The target was the sulfurtransferase TusA: MTENQDTVLDVTGLTCPLPVLRAQKRLRELSPGVILRVLATDPIAAIDFPHFCHESGHELLESTKEDKILIFRIKCRSEKI

The starting binder was an antibody Fv: VH: QVQLVQSGAEVKKPGSSVKVSCKASGGNFKNFLISWVRQAPGQGLEWMGWIIPINSDTNYAQKFQGRVIITADESSNTAYMELNSLKSEDTAVYYCAKVGSYYLLLSLGSGTHALYIWGQGTMVTVSS VL: DIVLTQTPLSLPVSLGDQASISCRSSQSLVDGDGYSILHWYLQKPGQSPKLLIYKTSNRASGVPDRFSGSGSGTDFTLKISRVEAEDLGVYFCSQTDSSPRETFGAGTKLELK

Backbone model:
Amino acid sequence: MTENQDTVLDVTGLTCPLPVLRAQKRLRELSPGVILRVLATDPIAAIDFPHFCHESGHELLESTKEDKILIFRIKCRSEKI
Amino acid sequence: QVQLVQSGAEVKKPGSSVKVSCKASGGNFKNFLISWVRQAPGQGLEWMGWIIPINSDTNYAQKFQGRVIITADESSNTAYMELNSLKSEDTAVYYCAKVGSYYLLLSLGSGTHALYIWGQGTMVTVSS
Amino acid sequence: DIVLTQTPLSLPVSLGDQASISCRSSQSLVDGDGYSILHWYLQKPGQSPKLLIYKTSNRASGVPDRFSGSGSGTDFTLKISRVEAEDLGVYFCSQTDSSPRETFGAGTKLELK
Repeated sequence: MTENQDTVLDVTGLTCPLPVLRAQKRLRELSPGVILRVLATDPIAAIDFPHFCHESGHELLESTKEDKILIFRIKCRSEKI
Repeated sequence: QVQLVQSGAEVKKPGSSVKVSCKASGGNFKNFLISWVRQAPGQGLEWMGWIIPINSDTNYAQKFQGRVIITADESSNTAYMELNSLKSEDTAVYYCAKVGSYYLLLSLGSGTHALYIWGQGTMVTVSS
Repeated sequence: DIVLTQTPLSLPVSLGDQASISCRSSQSLVDGDGYSILHWYLQKPGQSPKLLIYKTSNRASGVPDRFSGSGSGTDFTLKISRVEAEDLGVYFCSQTDSSPRETFGAGTKLELK
């Protein structure tokens, strides 16, 4: 159910800082409360996305790894900074 | 500020193992990427591997695969590098180092893959 | 798999000289899209290495503007506009690939004539 409702961003094959920069750009386009599902392969994304969410105010709902794919679910914040 | 303090010098016999510690202070240790690099006397730098403590992900250089084990203990903010089956050519200074801050890198990617903060080094001498 | 070749291996200078150190990669290094990134470190005698330049041309915090990095593809250069005593030591180029794995050049010793 939740997977079918997520907006997907595929940043596999990209390395820091591109996954976070692409996620930041995409989140600016989304309405508050929309969930962005990010797929990444750079191991550093496991560090970058929690930091990005903390700094930006977007809510990190999930951070998981399946094989070599890192998966982040990020809820778009309702408040501009 | 983030600092990395390593364990003291060791003298080892061939065939034995060594475990070097790297204690972090400052910052949030589980969010680090800690890399291990060694330097034989009079020689250049040689990357051994890294660990990301938050998910225990590791990557080892092919030369050391099967002989090196890199671990982290979040409760003590300490990373460890264990090298097994020591030989005389393993005599070197062993460094731990942290990849740069990700907060500063969102717009430019600066320092993300660079080794920004280094420990003081641990001399390991392997001799019979 | 990537080999970094530094030249020269030893660079004798007088204080105040301009110095130039070359790093050549066996494969093209491409910034920004999942390809390798080149960095420079200085190791002074008896000390740990310290980051000087990251991502080809960006100075690390506290590094004087007399240090500059440049290059693209396979050829990279570190320049020191006026060498000071504190600049003496061994300079290493390094690259980080998408894994990220690191490789280092053999080093260039900057020393007084």

The site combined a helical face of TusA, including Pro43, Ile44, Ile47 and His51, with the loop around Cys16 and the strand residue Lys65. Below, H: and L: mark the antibody's heavy and light chains, each numbered sequentially, and unprefixed residues belong to the target. Structures and outcomes alike were computed, so every effect on binding is a prediction rather than a measurement. Each mutant was made from, and compared with, the best design so far, called the template.

The first mutant was H:Phe32Ile/H:Asp57Asn. H:Phe32 in CDR-H1 had grazed Ile47, and H:Asp57 in CDR-H2 had formed a salt bridge with Lys65. It ranked worse and could not be placed on the target with confidence. Loss of the charge pair was a plausible cause, although the smaller side chain at H:32 might also have unsettled its loop.

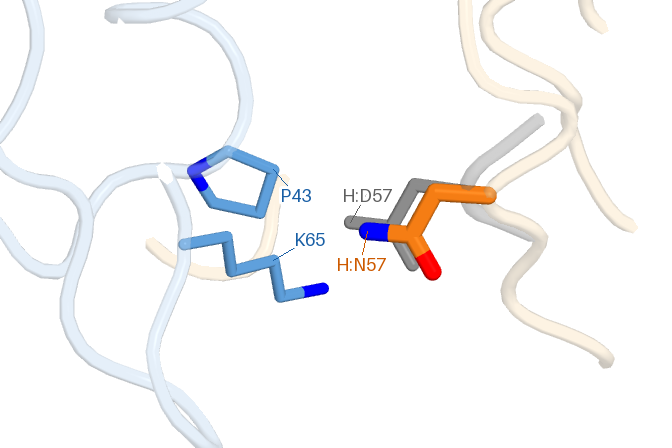
H:Asp57Asn overlaid on the template's pose near Pro43 and Lys65, with the old side chain gray, the new one orange and target residues blue. Each close-up shows one of several predicted models, with close polar atoms joined by dashes; only those that persist from model to model count as bonds in the text.

L:Pro100Val altered a CDR-L3 residue that lay against Pro43 and Ile44. This mutant ranked better and became the template. Valine kept the same partners, so the contacts alone did not explain the gain. Its branched side chain or freer backbone may have fitted this nonpolar patch more comfortably.

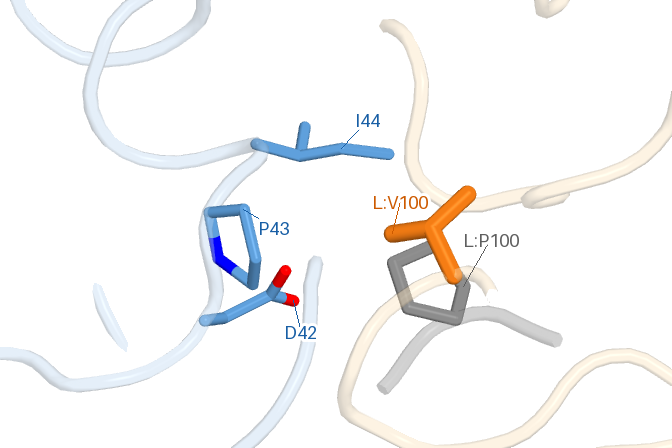
L:Pro100Val beside Asp42, Pro43 and Ile44.

In CDR-H3, H:Leu108Ile replaced a leucine that only brushed Leu21. The ranking was essentially unchanged, and the template was kept. Isoleucine made no lasting contact, suggesting that the touch on Leu21 had mattered little.

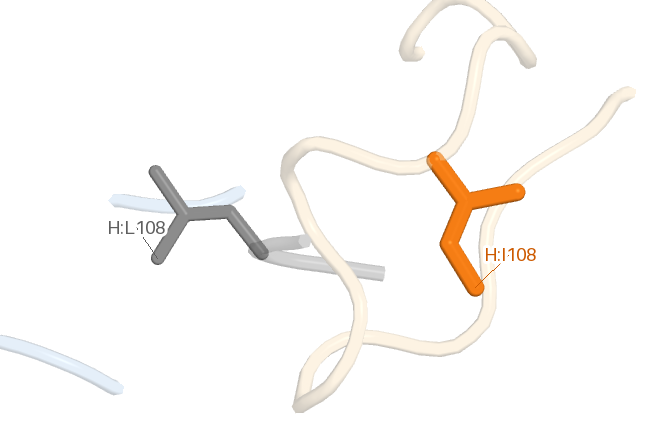
H:Leu108Ile, with the old binder overlaid on the new pose and no target residue near enough to draw.

H:Leu104Tyr/H:Leu108Tyr changed that same leucine along with another in CDR-H3, which rested on Val20 and Phe52. The pair ranked about level with the template and was not adopted. H:Tyr104 lay against His51 instead, while H:Tyr108 found no stable partner. One packing contact had apparently been traded for another of similar worth.

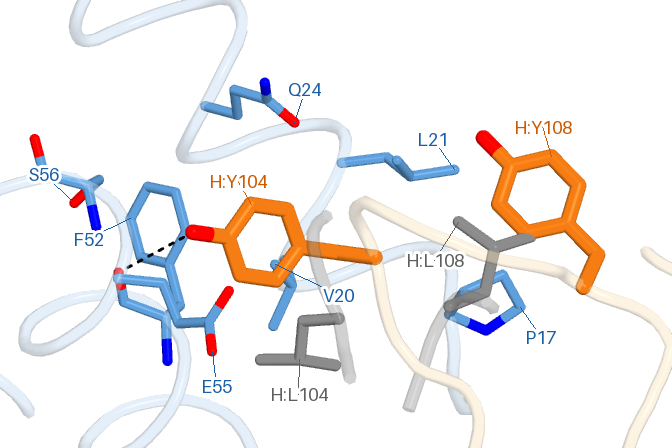
H:Leu104Tyr/H:Leu108Tyr with target residues including Val20, Leu21 and Phe52.

H:Ile52Lys/H:Gly111Ala combined a CDR-H2 position that packed against Pro43 and Ile47 with a CDR-H3 glycine that had no regular contact. The mutant ranked far worse, and no reliable pose emerged. Forcing a charge onto a hydrophobic surface was the likelier problem, but losing glycine's flexibility could have contributed.

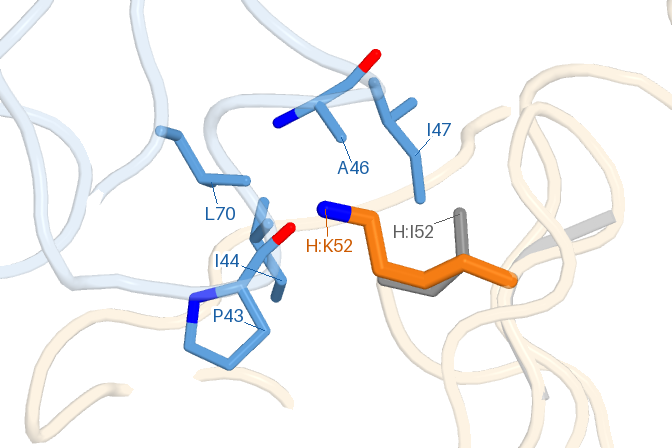
H:Ile52Lys overlaid on the template's pose near Pro43, Ile44 and Ile47.

H:Thr112Ala shortened a CDR-H3 residue that had touched Cys16 in the starting design but had no steady partner in the template. It made no appreciable difference to the ranking and was set aside. Alanine also stayed clear of the target, so the threonine seemed dispensable.

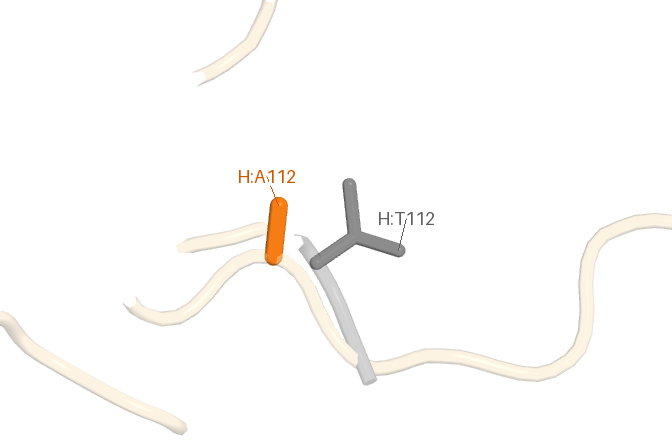
H:Thr112Ala, with the old binder overlaid on the new pose and no target residue within drawing range.

In H:Ile54Lys/H:Ser110Arg, the CDR-H2 isoleucine had lightly touched Ala46 and Pro50, whereas the CDR-H3 serine had no consistent contact. This combination ranked worse, and its position on the target was uncertain. Lysine probably suited the nonpolar helix surface poorly, though this mutant could not separate the two added charges.

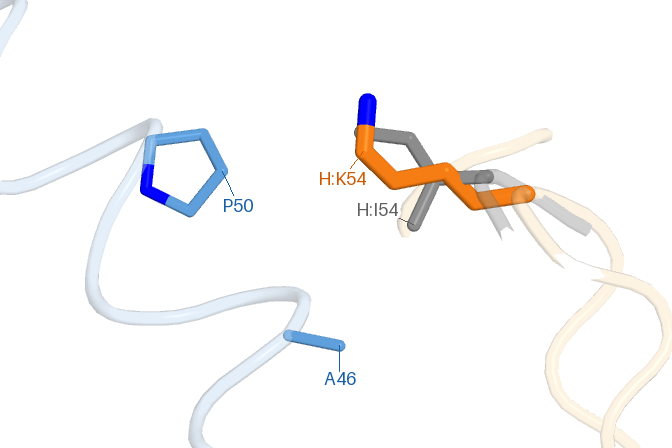
H:Ile54Lys next to Ala46 and Pro50.

L:Ser98Asn enlarged a CDR-L3 residue that skimmed Thr15, Asp42 and Pro43. It ranked much like the template, which was retained. Asparagine settled against Thr15, and H:Tyr103 gained contact with Val20, but this extra packing brought no evident benefit.

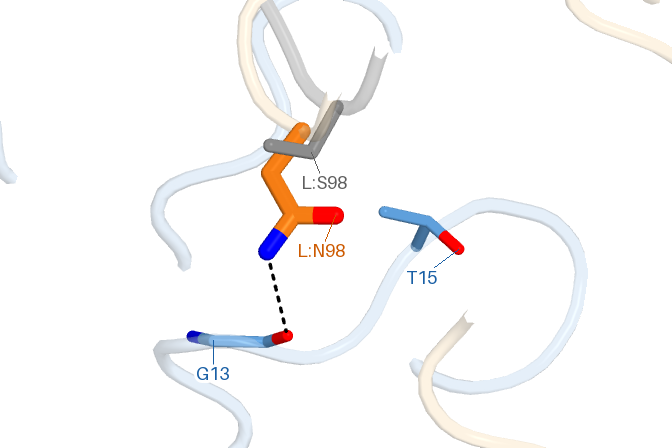
L:Ser98Asn near Gly13 and Thr15.

H:Tyr103Lys replaced a CDR-H3 ring that, in the template, just reached Glu55. The ranking held steady, and the mutation was not kept. Lysine grazed His51 and formed no salt bridge with Glu55, while H:Tyr102 gained packing on Asp48. The position appeared peripheral enough to tolerate either side chain.

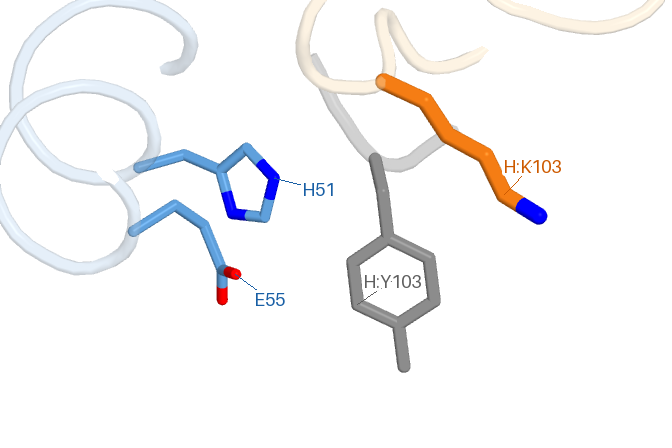
H:Tyr103Lys with His51 and Glu55.

H:Ser110Tyr put a large ring in place of the CDR-H3 serine that lacked a target partner. This mutant ranked neither better nor worse and was left behind. Tyrosine likewise made no stable contact, presumably because the position lay away from the interface.

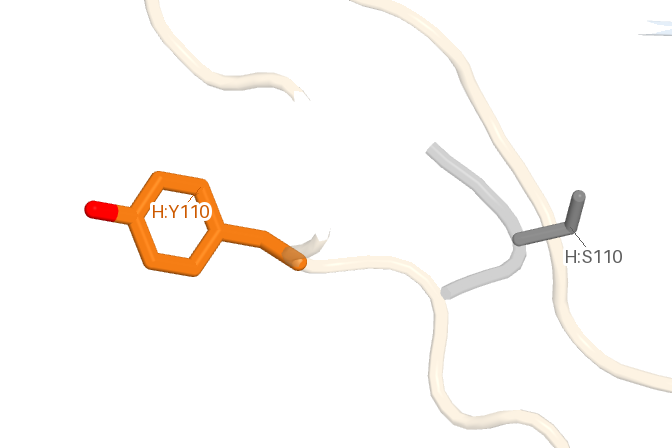
H:Ser110Tyr, with the old binder overlaid on the new pose and no target residue close enough to show.

In CDR-L1, L:Asp33Asn neutralized a side chain that sat against Leu14 and Leu18. The result ranked better and was carried forward. Asparagine hydrogen-bonded to both the backbone and the side chain of Thr15, and packed on Thr15 and Leu18. Unlike aspartate, an amide can donate hydrogen bonds, and it is less costly to bury beside leucine, which probably explained the gain.

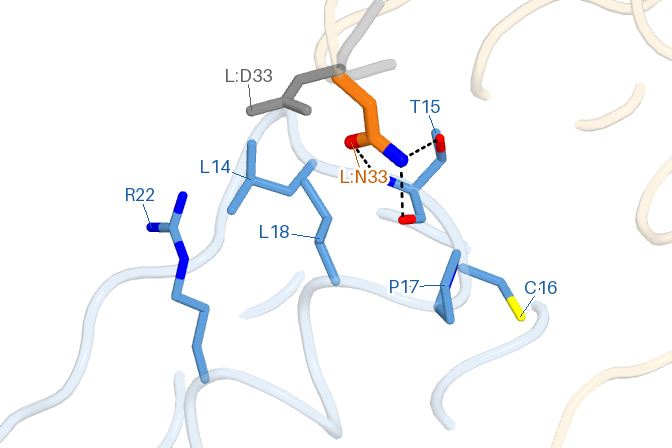
L:Asp33Asn beside the Leu14 to Leu18 stretch and Arg22.

L:Asn33Asp/L:Ser99Gly restored the aspartate where asparagine had bonded to Thr15, and trimmed a CDR-L3 serine in slight contact with Pro43. It ranked worse than the template. The hydrogen bonds from L:33 disappeared, leaving a faint touch on Leu18, while glycine still grazed Pro43. Given the preceding single mutant, the reversion was the likely cause.

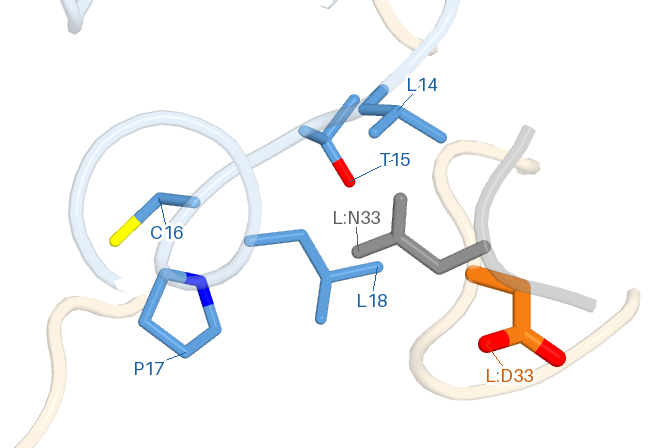
L:Asn33Asp beside Leu14, Thr15, Cys16, Pro17 and Leu18.

H:Tyr102Leu removed a CDR-H3 ring that lay on Cys16 and Pro17. The mutant ranked on a par with the template and did not replace it. Leucine packed on Val20 and Asp48, and its backbone hydrogen-bonded to Asp48. Elsewhere, H:His113 gained contact with Cys16 and H:Leu33 lost Ile44. These shifts seemed to cancel, implying that the ring was not essential.

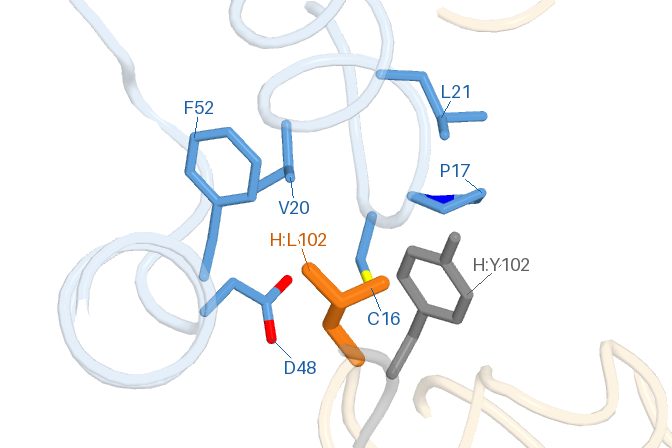
H:Tyr102Leu among target residues including Cys16, Pro17, Val20 and Asp48.

L:Asp31Tyr/L:Ser98Glu changed a CDR-L1 aspartate that hydrogen-bonded to Thr15, together with the serine bordering Thr15, Thr41, Asp42 and Pro43. This pair ranked far worse. Tyrosine made no lasting contact, L:Asn33 lost its packing on Thr15, and glutamate only skimmed Thr15, Asp42 and Pro43. The polar hold on Thr15 had probably been disrupted, and a new negative charge near Asp42 may have added repulsion.

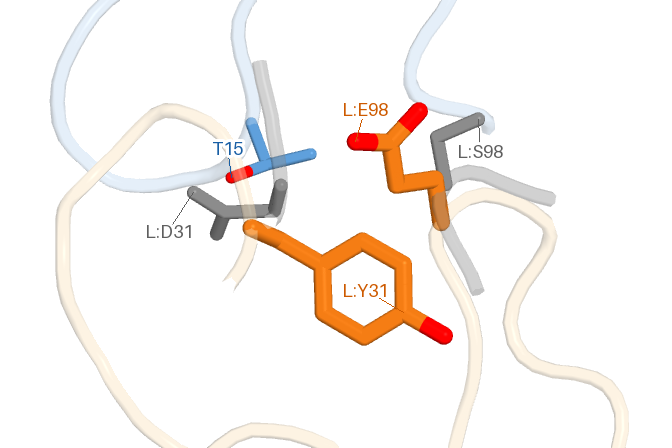
L:Asp31Tyr/L:Ser98Glu around Thr15.

H:Tyr102Ala/H:His113Arg altered two CDR-H3 residues: the tyrosine on Cys16 and Pro17, and a histidine that packed on Thr15 and Ile44 and hydrogen-bonded to Asp42. The mutant ranked better, and both mutations entered the template. Alanine had no steady contact, whereas arginine preserved the histidine's packing and formed a salt bridge with Asp42. That charge pair was an attractive explanation, but neither mutation was tested alone, and removing the ring might also have helped.

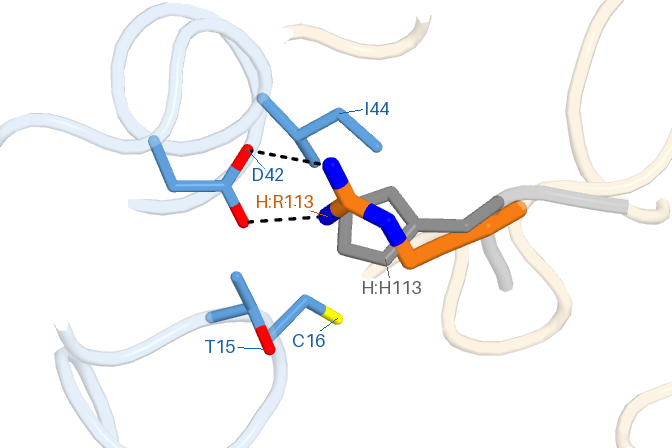
H:His113Arg with Thr15, Cys16, Asp42 and Ile44.

H:Ser110Arg/L:Ser99Asp placed charges on the unengaged CDR-H3 position and the CDR-L3 position that brushed Pro43. There was no clear change in rank, so the template stood. Aspartate formed a salt bridge with Lys68, perhaps too exposed to add much, and arginine remained without a partner. Its tolerance here suggested that H:Ile54Lys had caused the earlier setback.

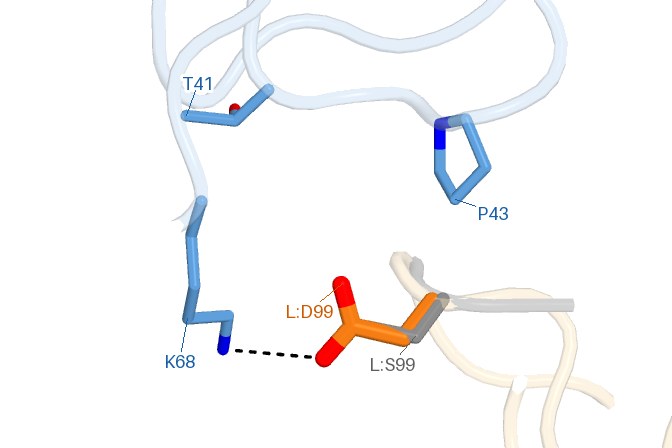
L:Ser99Asp near Thr41, Pro43 and Lys68.

H:Asn31Arg/H:Val99Leu lengthened a CDR-H1 residue that now only grazed Ile47 and a CDR-H3 residue that only just met Ile44. It ranked better and took over as the template. Arginine packed on His51 and hydrogen-bonded to it, while leucine packed against Ile44. Longer side chains plausibly closed gaps at both places, though their separate contributions were unknown.

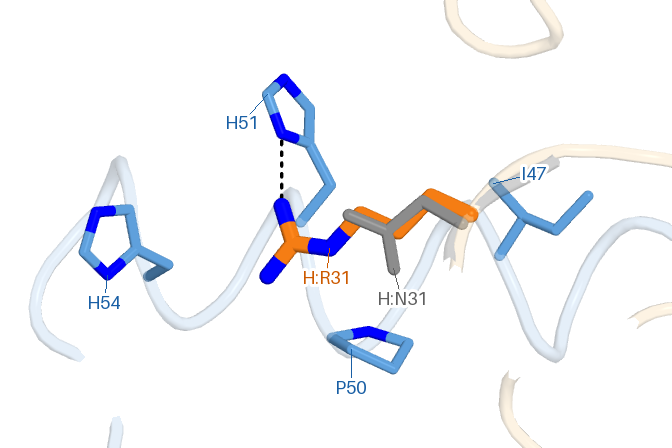
H:Asn31Arg facing Ile47, Pro50, His51 and His54.

This mutant was the best overall, carrying H:Asn31Arg/H:Val99Leu/H:Tyr102Ala/H:His113Arg/L:Asp33Asn/L:Pro100Val. It ranked far better than the starting design, and its interface was predicted with confidence.

Its sequence was: VH: QVQLVQSGAEVKKPGSSVKVSCKASGGNFKRFLISWVRQAPGQGLEWMGWIIPINSDTNYAQKFQGRVIITADESSNTAYMELNSLKSEDTAVYYCAKLGSAYLLLSLGSGTRALYIWGQGTMVTVSS VL: DIVLTQTPLSLPVSLGDQASISCRSSQSLVDGNGYSILHWYLQKPGQSPKLLIYKTSNRASGVPDRFSGSGSGTDFTLKISRVEAEDLGVYFCSQTDSSVRETFGAGTKLELK

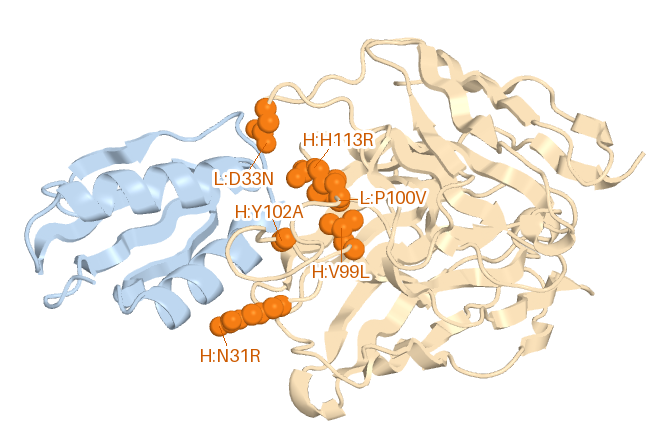
The final complex, with TusA pale blue, the antibody pale orange and side chains that differ from the start as orange spheres.

The predictions favored a hydrophobic center bordered by well-matched polar groups. Pro43, Ile44 and Ile47 called for nonpolar side chains, supplied by H:Trp50, H:Ile52, H:Leu99, H:Ala102 and L:Val100, with H:Ile54 covering Ala46 and Pro50. The Thr15 loop favored compact hydrogen-bonding partners: L:Asp31 and, most clearly, a neutral amide at L:33, which in the final model also reached the Cys16 backbone. The best design further paired H:Arg113 with Asp42, H:Asp57 with Lys65 and H:Arg31 with His51, although none of these was tested in isolation.

The predictions argued against aspartate at L:33 and, from double mutants only, against lysine on the nonpolar helix face, loss of the acid at H:57, and a bulky L:31 combined with an acidic L:98. Substitutions at H:103, H:104, H:108, H:110 and H:112 were tolerated but offered no predicted gain.